# Substitutions in a nanobody against an antitoxin

The surface that the nanobody covers on its target, an antitoxin, is mostly helical, with adjoining strands and loops at one side. Nonpolar side chains lie there among charged and polar ones. All structures and binding outcomes described here are computed, not measured.

Target sequence: MKTVPLSEAKDKLSSLVDEADKTHEIIQITRHGHPSAVLMSADDLESLQETIHWLSQPSIREDLEQAKRDIAENNTVSGEDLRREFGLPPR

Starting nanobody: EVQLVESGGGLVQTGGSLRLSCTASGSISIFEGMGWYRQVPGTQYELVAGIYFGVFTNYEDSVKGRFTISRDNAKNTLYLQMNSLKPEDTGMYYCAGLDLSTRKFSWGQGTQVTVSS

A model of the two together, with the target as the first chain:
């Protein structure tokens, strides 16, 4: 995580957005030394939300162990199938 | 394939502290999310603490203010600092990492934490 004061963020916003988008850097913006906001790419925010969802599922270890065994036996489990197994739309 | 190995569990009295470690066989930067889960036998696994993109954290309500998740990229190690332990914290603790690009979890073998009255 990179930290910049608000005044620098105002001066360099375009380059900071470019850095977040291209390098997946998360940029913390401070006011008077206090964290106040975070700049991250929109894609990384979506990935964060998905990651939190997957880690928070009850019985996630048992479901993933089954999916792992299925893959090892040349059974294919796609991302859509895993979403359905864990109760994500469109299941 | 990144392997995870937990350590630091043990027997401790109520009010005590433990620090769990989870050492990876490779870089932990491949994981968009890592977490600590616990299980009391006969129950489901519960996510105790998560760390996402190495910087965002969340905690199960009963451990907020007592437990701290952190990571050390140089050592490829995830930590759980557990303070003010209660008998209710007794269980098997597991480290996990999610590689979102492959949708695969890596899991450790677990380390036992026992908190006596």
């Amino acid at each position: 995580m990179k930290t910049v004061p608000l005044s620098e963020a105002k001066d360099k916003l375009s380059s900071l957005v470019d850095e977040a988008d291209k390098t997946h850097e998360i940029i913390q913006i401070t006011r008077h030394g206090h964290p106040s906001a975070v700049l991250m790419s929109a894609d990384d925010l979506e990935s964060l939300q998905e990651t939190i969802h997957w880690l928070s599922q009850p019985s996630i270890r048992e479901d993933l162990e089954q999916a792992k065994r299925d893959i090892a036996e040349n059974n294919t489990v796609s991302g859509e199938d895993l979403r359905r197994e864990f109760g994500l739309p469109p299941r | 394939e990144v392997q995870l190995v937990e350590s630091g569990g043990g027997l401790v009295q109520t009010g005590g502290s433990l620090r769990l470690s989870c050492t990876a066989s490779g870089s932990i930067s491949i994981f968009e999310g890592m977490g600590w889960y616990r299980q009391v036998p006969g129950t489901q696994y519960e996510l105790v603490a998560g760390i996402y993109f190495g910087v965002f954290t969340n905690y199960e309500d009963s451990v907020k203010g007592r437990f701290t998740i952190s990571r050390d990229n140089a050592k490829n190690t995830l930590y759980l600092q557990m303070n003010s332990l209660k008998p209710e914290d007794t269980g098997m603790y597991y480290c996990a990492g999610l590689d979102l690009s492959t949708r695969k979890f890596s899991w450790g073998q677990g380390t036992q934490v026992t908190v006596s009255s």

Residues are numbered sequentially along each chain, not by an antibody scheme. Every substitution is in the nanobody, and each mutant is built on and compared with the baseline, the best design so far.

## G33I + N58T

Gly33 in CDR1 only grazes the target's Thr51 and Leu55, and Asn58 in CDR2 lies at the edge of its Ile52. The mutant is predicted to weaken binding. It yields no reliable pose, so its contacts are unknown. Isoleucine may be too bulky for a space that holds only glycine, though the threonine could also contribute.

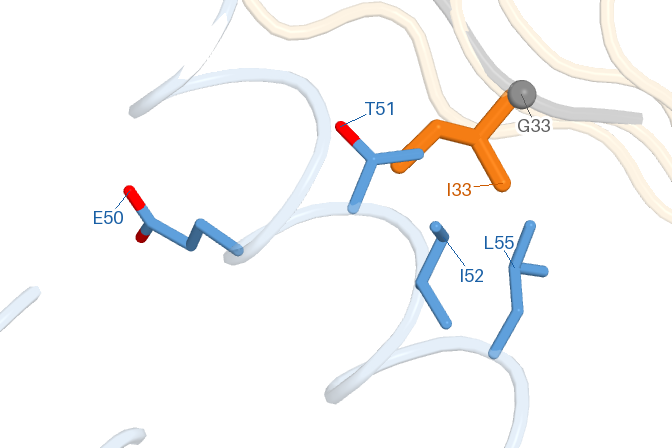
G33I is overlaid on the baseline pose near Glu50, Thr51, Ile52 and Leu55, with the old residue gray, the new one orange and target residues blue. Only one of the repeated predictions is pictured each time, with dashes for its possible hydrogen bonds; the text goes by what most predictions agree on, which may be fewer bonds.

## R103N + F105D

In CDR3, Arg103 forms a salt bridge with the target's Glu50 and rests against its Trp54, while Phe105 covers Trp54, Leu55 and Ile60. This pair is predicted to be damaging, and no dependable complex emerges. Asparagine cannot form the salt bridge, and aspartate would bring a charge onto a nonpolar patch; either could be costly.

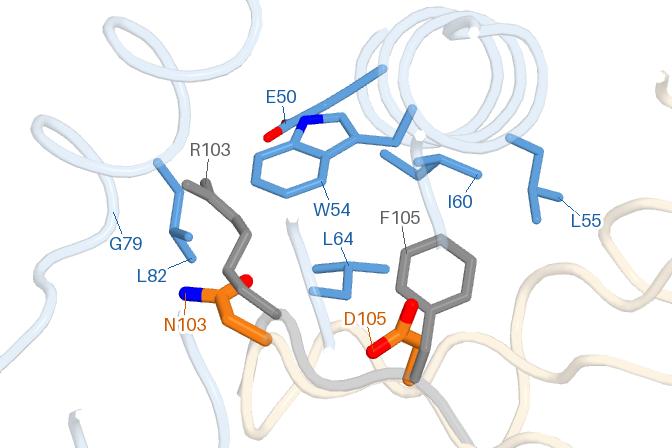
F105D and R103N are overlaid on the baseline pose beside the target's Glu50, Trp54, Leu55 and Ile60.

## F53I + N58R

Phe53 in CDR2 sits against the target's Ile26, Asp44, Ser47 and Leu48, while Asn58 is peripheral. The mutant comes out behind in the prediction, with its placement uncertain. Isoleucine branches close to the backbone and may fit this site poorly, or the long, charged arginine may be unwelcome near the target's Ile52.

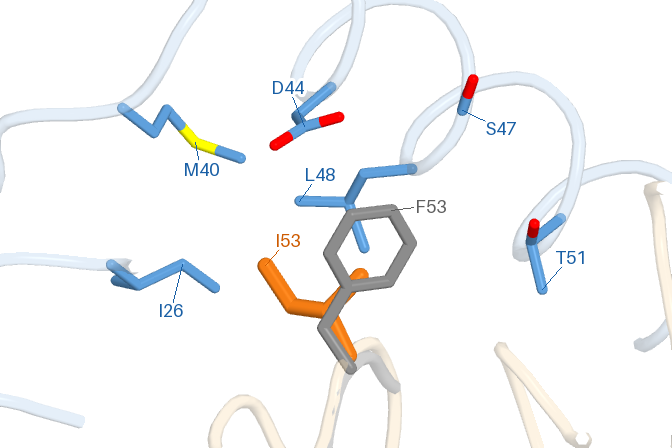
F53I is overlaid on the baseline pose among the target's Ile26, Asp44, Ser47 and Leu48.

## F53Y + L100F

Phe53 is changed again, now with Leu100 in CDR3, which lies against the target's Ser47 and Glu50. Weaker binding is predicted, without a trustworthy pose. Both substitutions enlarge a side chain already in contact, so crowding is plausible.

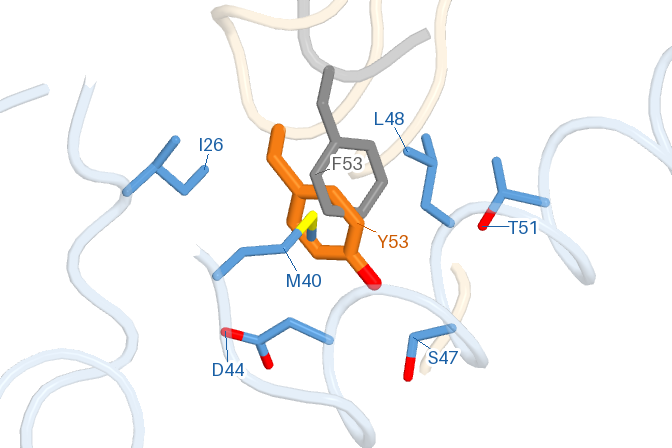
F53Y is shown with the target's Ile26, Asp44, Ser47 and Leu48.

## G33A + Y52I

Tyr52 in CDR2 spans the target's Leu48, Thr51, Ile52 and Leu55, the last of which Gly33 also brushes. The prediction puts this mutant behind, and its binding position is unresolved. Isoleucine probably cannot cover as much helix as the tyrosine ring, although even alanine might crowd position 33.

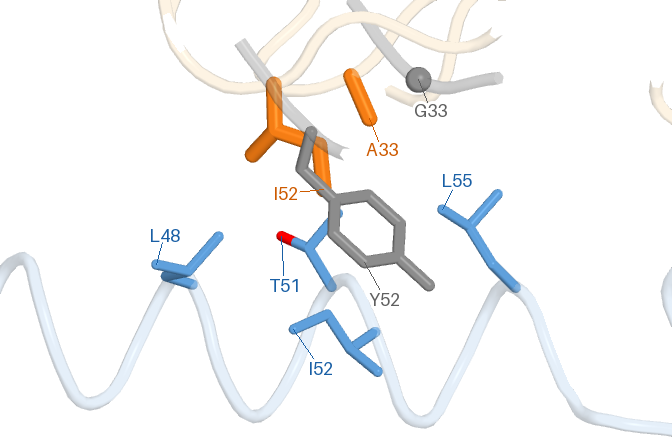
Y52I and G33A are shown against the target's Leu48, Thr51, Ile52 and Leu55.

## E32R + F56W

Glu32 in CDR1 makes glancing contact with the target's Thr51, and Phe56 in CDR2 nestles against its Ile26, Met40 and Leu48. The combination is predicted to be damaging. With no credible pose to inspect, an oversized tryptophan and the charge reversal both remain possible causes.

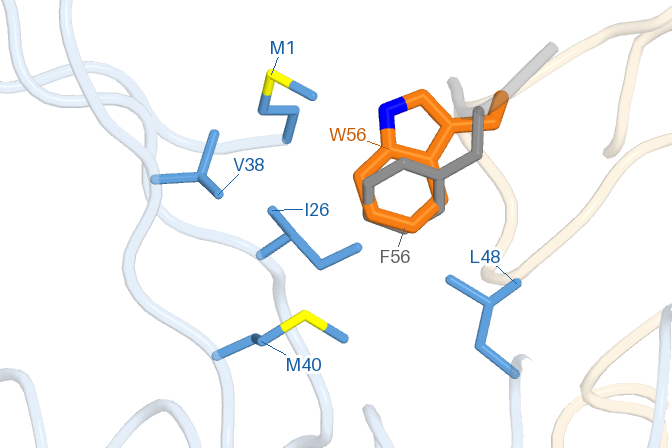
F56W is shown beside the target's Ile26, Val38, Met40 and Leu48.

## Y52W + F53L

These neighboring CDR2 rings share the target's Leu48, with Tyr52 reaching to Leu55 and Phe53 to Ile26. Replacing both is predicted to weaken binding and leaves the pose in doubt. The larger tryptophan may not lie well along the helix, but this mutant cannot separate its effect from the leucine's.

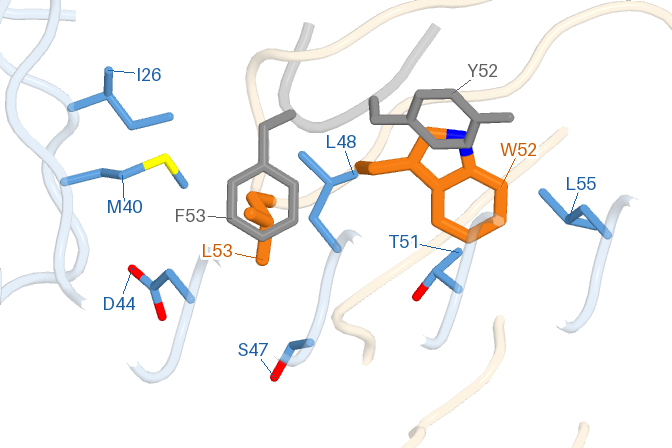
Y52W and F53L are shown with the target's Ile26, Asp44, Leu48, Thr51 and Leu55.

## F56M + R103M

Phe56 contacts the target's Ile26, Met40 and Leu48, and Arg103 its Glu50 and Trp54. The double methionine mutant comes out behind in the prediction, with no well-defined complex. Methionine preserves nonpolar bulk, but may replace neither the flat ring at one site nor the positive charge at the other.

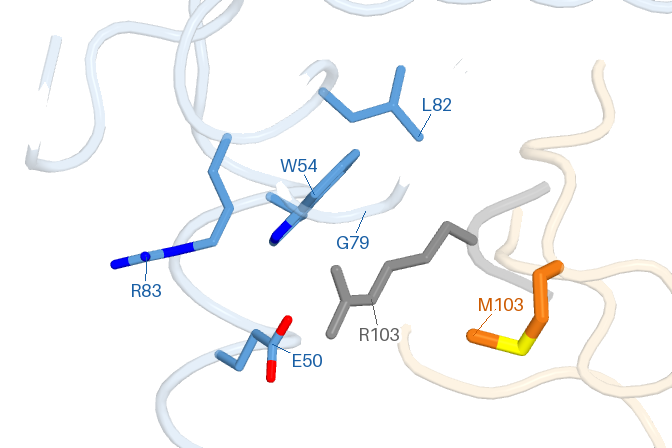
R103M is overlaid on the baseline pose near the target's Glu50 and Trp54.

## L98T + F105I

Both residues belong to CDR3: Leu98 touches the target's Thr51 and Trp54, and Phe105 its Trp54, Leu55 and Ile60. The pair is predicted to be damaging, and the nanobody cannot be placed reliably. Shrinking both side chains at once may leave too much of Trp54 uncovered.

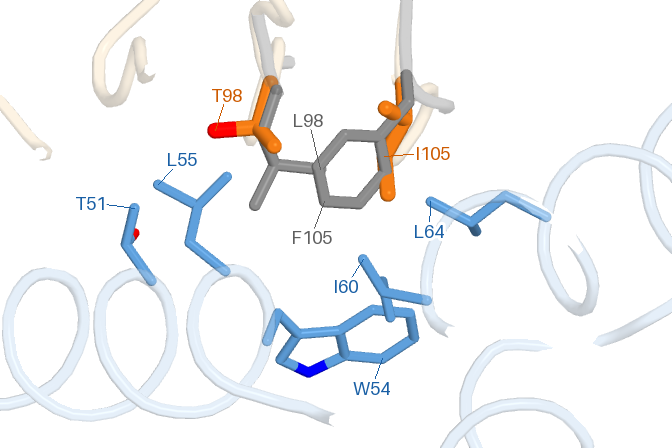
F105I and L98T are overlaid on the baseline pose beside the target's Thr51, Trp54, Leu55 and Ile60.

## Y52F + L100N

Tyr52 lies along the target helix from Leu48 to Leu55, and Leu100 meets the target's Ser47 and Glu50. These substitutions are predicted to weaken binding and give no convincing pose. Tyr52 has no evident hydrogen bond to the target to lose, so the polar asparagine may be the greater problem, but neither change is isolated.

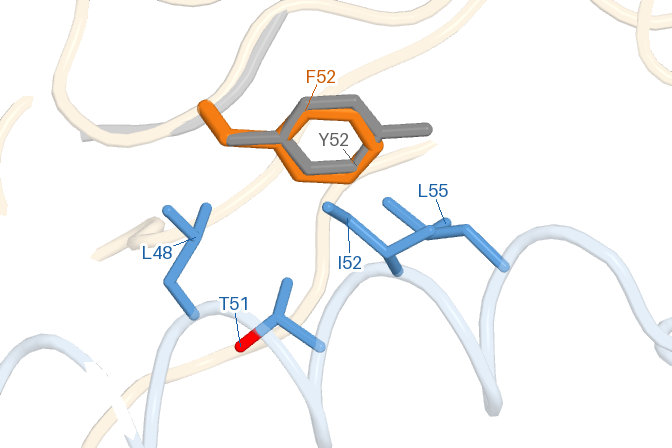
Y52F is overlaid on the baseline pose along the target's Leu48, Thr51, Ile52 and Leu55.

## R103K + F105I

Arg103 pairs with the target's Glu50 and leans on its Trp54, while Phe105 reaches Trp54, Leu55 and Ile60. This mutant is predicted to strengthen binding and becomes the baseline.

Lys103 keeps both of the arginine's contacts, whereas Ile105 touches only Leu55. The pose shifts, and the nanobody's framework Trp107 gains a hydrogen bond to the target's Asp63 and contact with its Ala67. These gains may outweigh the lost ring. Since F105I also appears in the unfavorable pair with L98T, its effect has to be read with its partner.

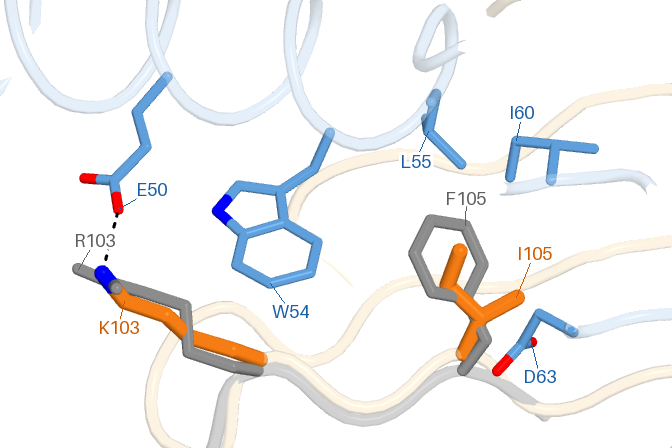
F105I and R103K are shown with the target's Glu50, Trp54, Leu55, Ile60 and Asp63, with the old nanobody overlaid on the new pose.

## E32N + F53L

Glu32 skims the target's Thr51, and Phe53 contacts its Ile26, Asp44, Ser47 and Leu48. The pair is predicted to be advantageous, and both substitutions join the baseline.

Asn32 now settles against Thr51. Leu53 retains Asp44 and Leu48, and the nanobody's Val55 picks up Ile26. A shorter, neutral residue at 32 and a smaller one at 53 may allow a closer fit. The earlier setback with F53L may therefore reflect Y52W, although the baseline has since changed.

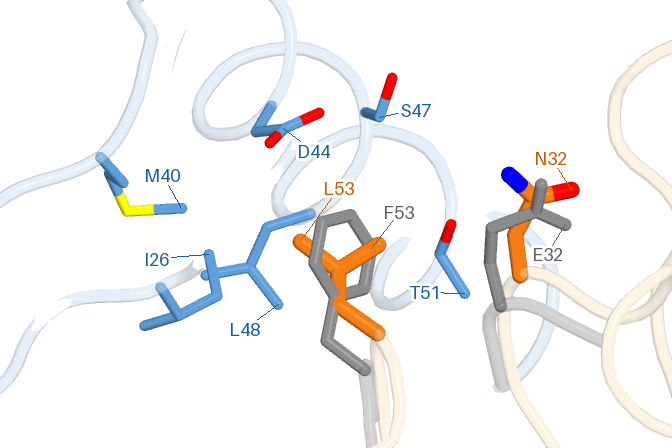
F53L and E32N are shown with the target's Ile26, Asp44, Leu48 and Thr51.

## Y52R + L98I

Tyr52 still covers the target's Leu48, Thr51, Ile52 and Leu55, and Leu98 now contacts its Thr51, Trp54 and Leu55. The mutant comes out far behind in the prediction, lacking a reliable pose. Arginine would put a charge against a largely nonpolar helix face, and isoleucine's branching may disturb the packing beside it.

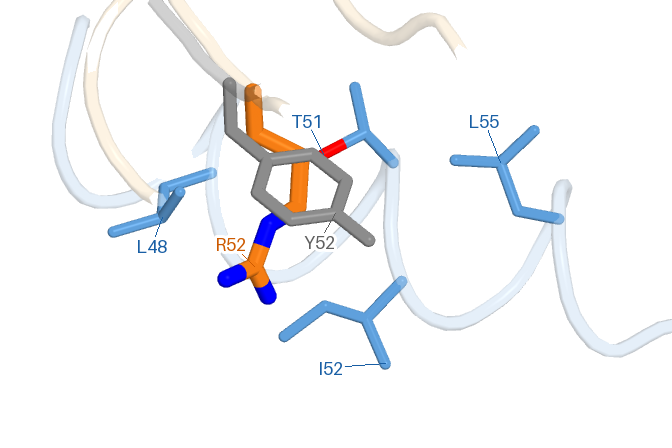
Y52R is shown against the target's Leu48, Thr51, Ile52 and Leu55.

## L98F + I105F

Leu98 touches the target's Thr51, Trp54 and Leu55, while Ile105, here returned to its original phenylalanine, touches only Leu55. The mutant is predicted to strengthen binding greatly and is carried forward as the baseline.

Phe98 rests on Trp54 and Leu55, and Phe105 covers both along with Ile60 and Asp63. The nanobody's Leu47 also gains contact with the target's Leu55, and its Leu53 with Ile26. The two rings probably enclose the nonpolar patch more fully, though their separate contributions are unknown.

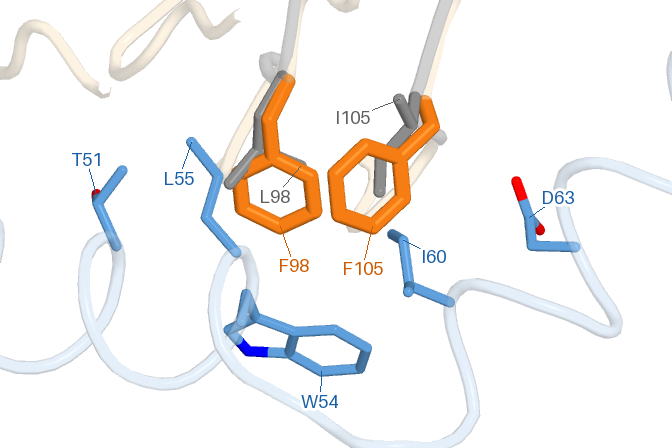
I105F and L98F are shown around the target's Trp54, Leu55, Ile60 and Asp63.

## M34D + V55M

Met34 in CDR1 has marginal contact with the target's Leu55, and Val55 in CDR2 meets its Met1 and Ile26. This combination is predicted to be severely damaging, with no secure placement. The residue at 34 usually points into a nanobody's core, where aspartate could unsettle the fold; the longer methionine at 55 might also fit badly.

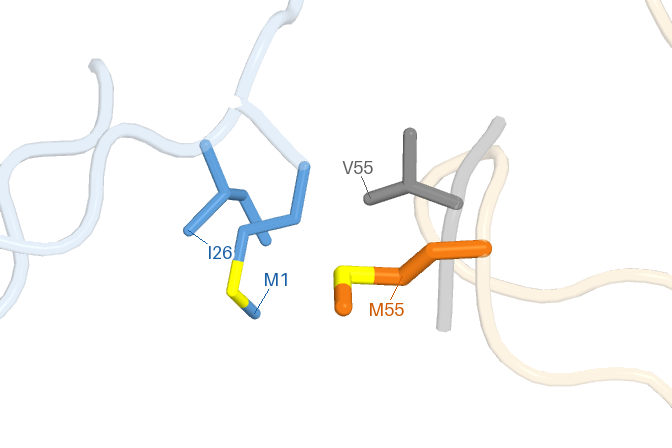
V55M is shown beside the target's Met1 and Ile26.

## S29L + N58S

Ser29 in CDR1 has no persistent contact with the target, and Asn58 just reaches its Ile52. The pair is predicted to be tolerated, with essentially no change, and the baseline is kept. Neither Leu29 nor Ser58 engages the target consistently, which probably explains the lack of effect.

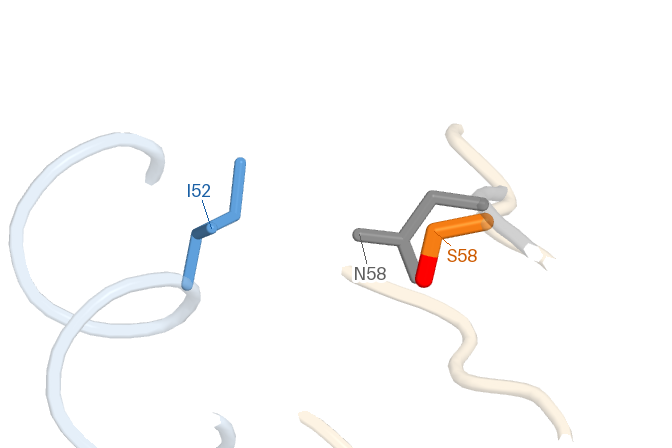
N58S is shown near the target's Ile52.

## F56E + F98I

Phe56 now contacts the target's Ile26, Val38, Met40 and Leu48, and Phe98 its Trp54 and Leu55. Much weaker binding is predicted, and no dependable pose is found. Glutamate would carry a charge into a hydrophobic cluster, while isoleucine removes a ring from Trp54, so both nonpolar patches may suffer.

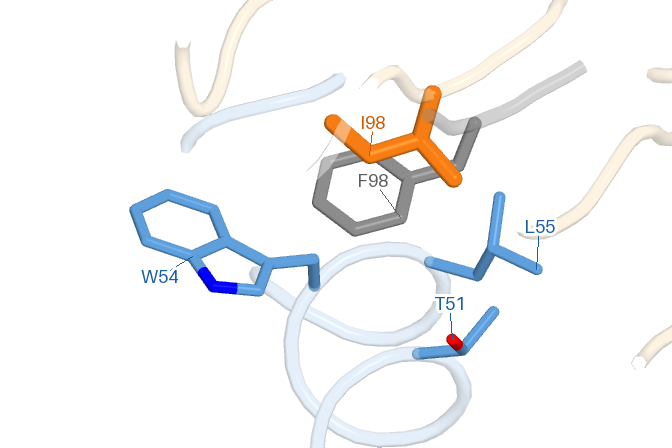
F98I is shown with the target's Thr51, Trp54 and Leu55.

## F56I + L100F

Phe56 lies in that same hydrophobic cluster, and Leu100 against the target's Ser47 and Glu50. The prediction places this mutant far behind, with an uncertain pose. Isoleucine may underfill the cluster, or phenylalanine may crowd the helix, as is also possible in the earlier L100F mutant.

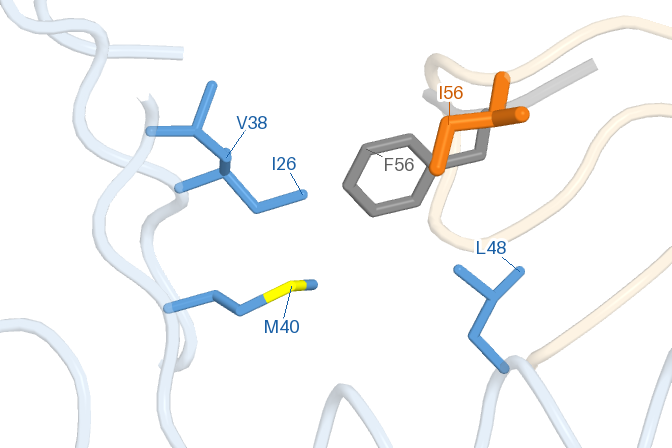
F56I is shown among the target's Ile26, Val38, Met40 and Leu48.

## The resulting design

The best design is the baseline set by L98F + I105F. It differs from the start by E32N + F53L + L98F + R103K, with Phe105 restored. It comes out far ahead of the start in the prediction, and its modelled interface is moderately confident.

Final nanobody: EVQLVESGGGLVQTGGSLRLSCTASGSISIFNGMGWYRQVPGTQYELVAGIYLGVFTNYEDSVKGRFTISRDNAKNTLYLQMNSLKPEDTGMYYCAGFDLSTKKFSWGQGTQVTVSS

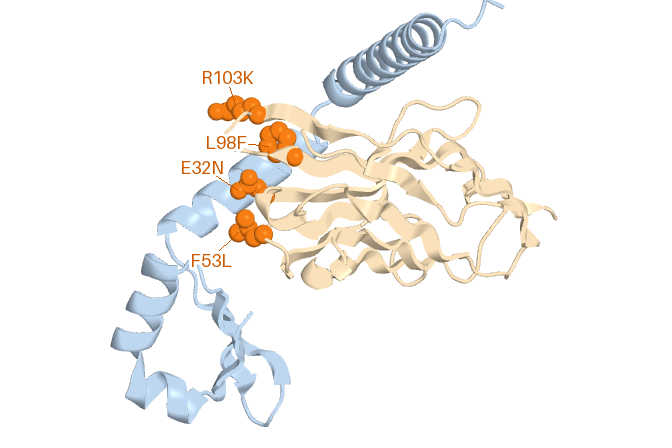
The whole complex is shown with the target pale blue, the nanobody pale orange and the side chains that differ from the start as orange spheres.

## What this target wants from a binder

The predictions favor broad nonpolar cover of two patches. The target's Trp54, Leu55 and Ile60 are best served by phenylalanines at nanobody positions 98 and 105. Its Ile26, Val38, Met40 and Leu48 suit Phe56, supported by Leu53 and Val55. Between the patches, Tyr52 lies along the helix. Every mutant replacing Tyr52, Phe56 or Leu100 is predicted to bind more weakly, though each carries a second substitution.

At the edges, the favored design has a small, neutral Asn32 on the target's Thr51, Leu100 on Ser47 and Glu50, and a long, positive Lys103 on Trp54. The salt bridge to Glu50 is absent from the final model, so it may be dispensable.

The nanobody's framework carries part of the interface too. Tyr37 hydrogen-bonds to the backbone of the target's Leu55, Tyr45 to Glu65 and Lys68, and Trp107 to Asp63. Tyr45, Tyr94 and Trp107 all contact the target's Leu64, and none of these framework residues is varied here.

With the caution that all substitutions come in pairs, the predictions argue against charge at nanobody positions 34, 52, 56 and 105, added bulk at 33 and 100, and isoleucine or threonine at 98.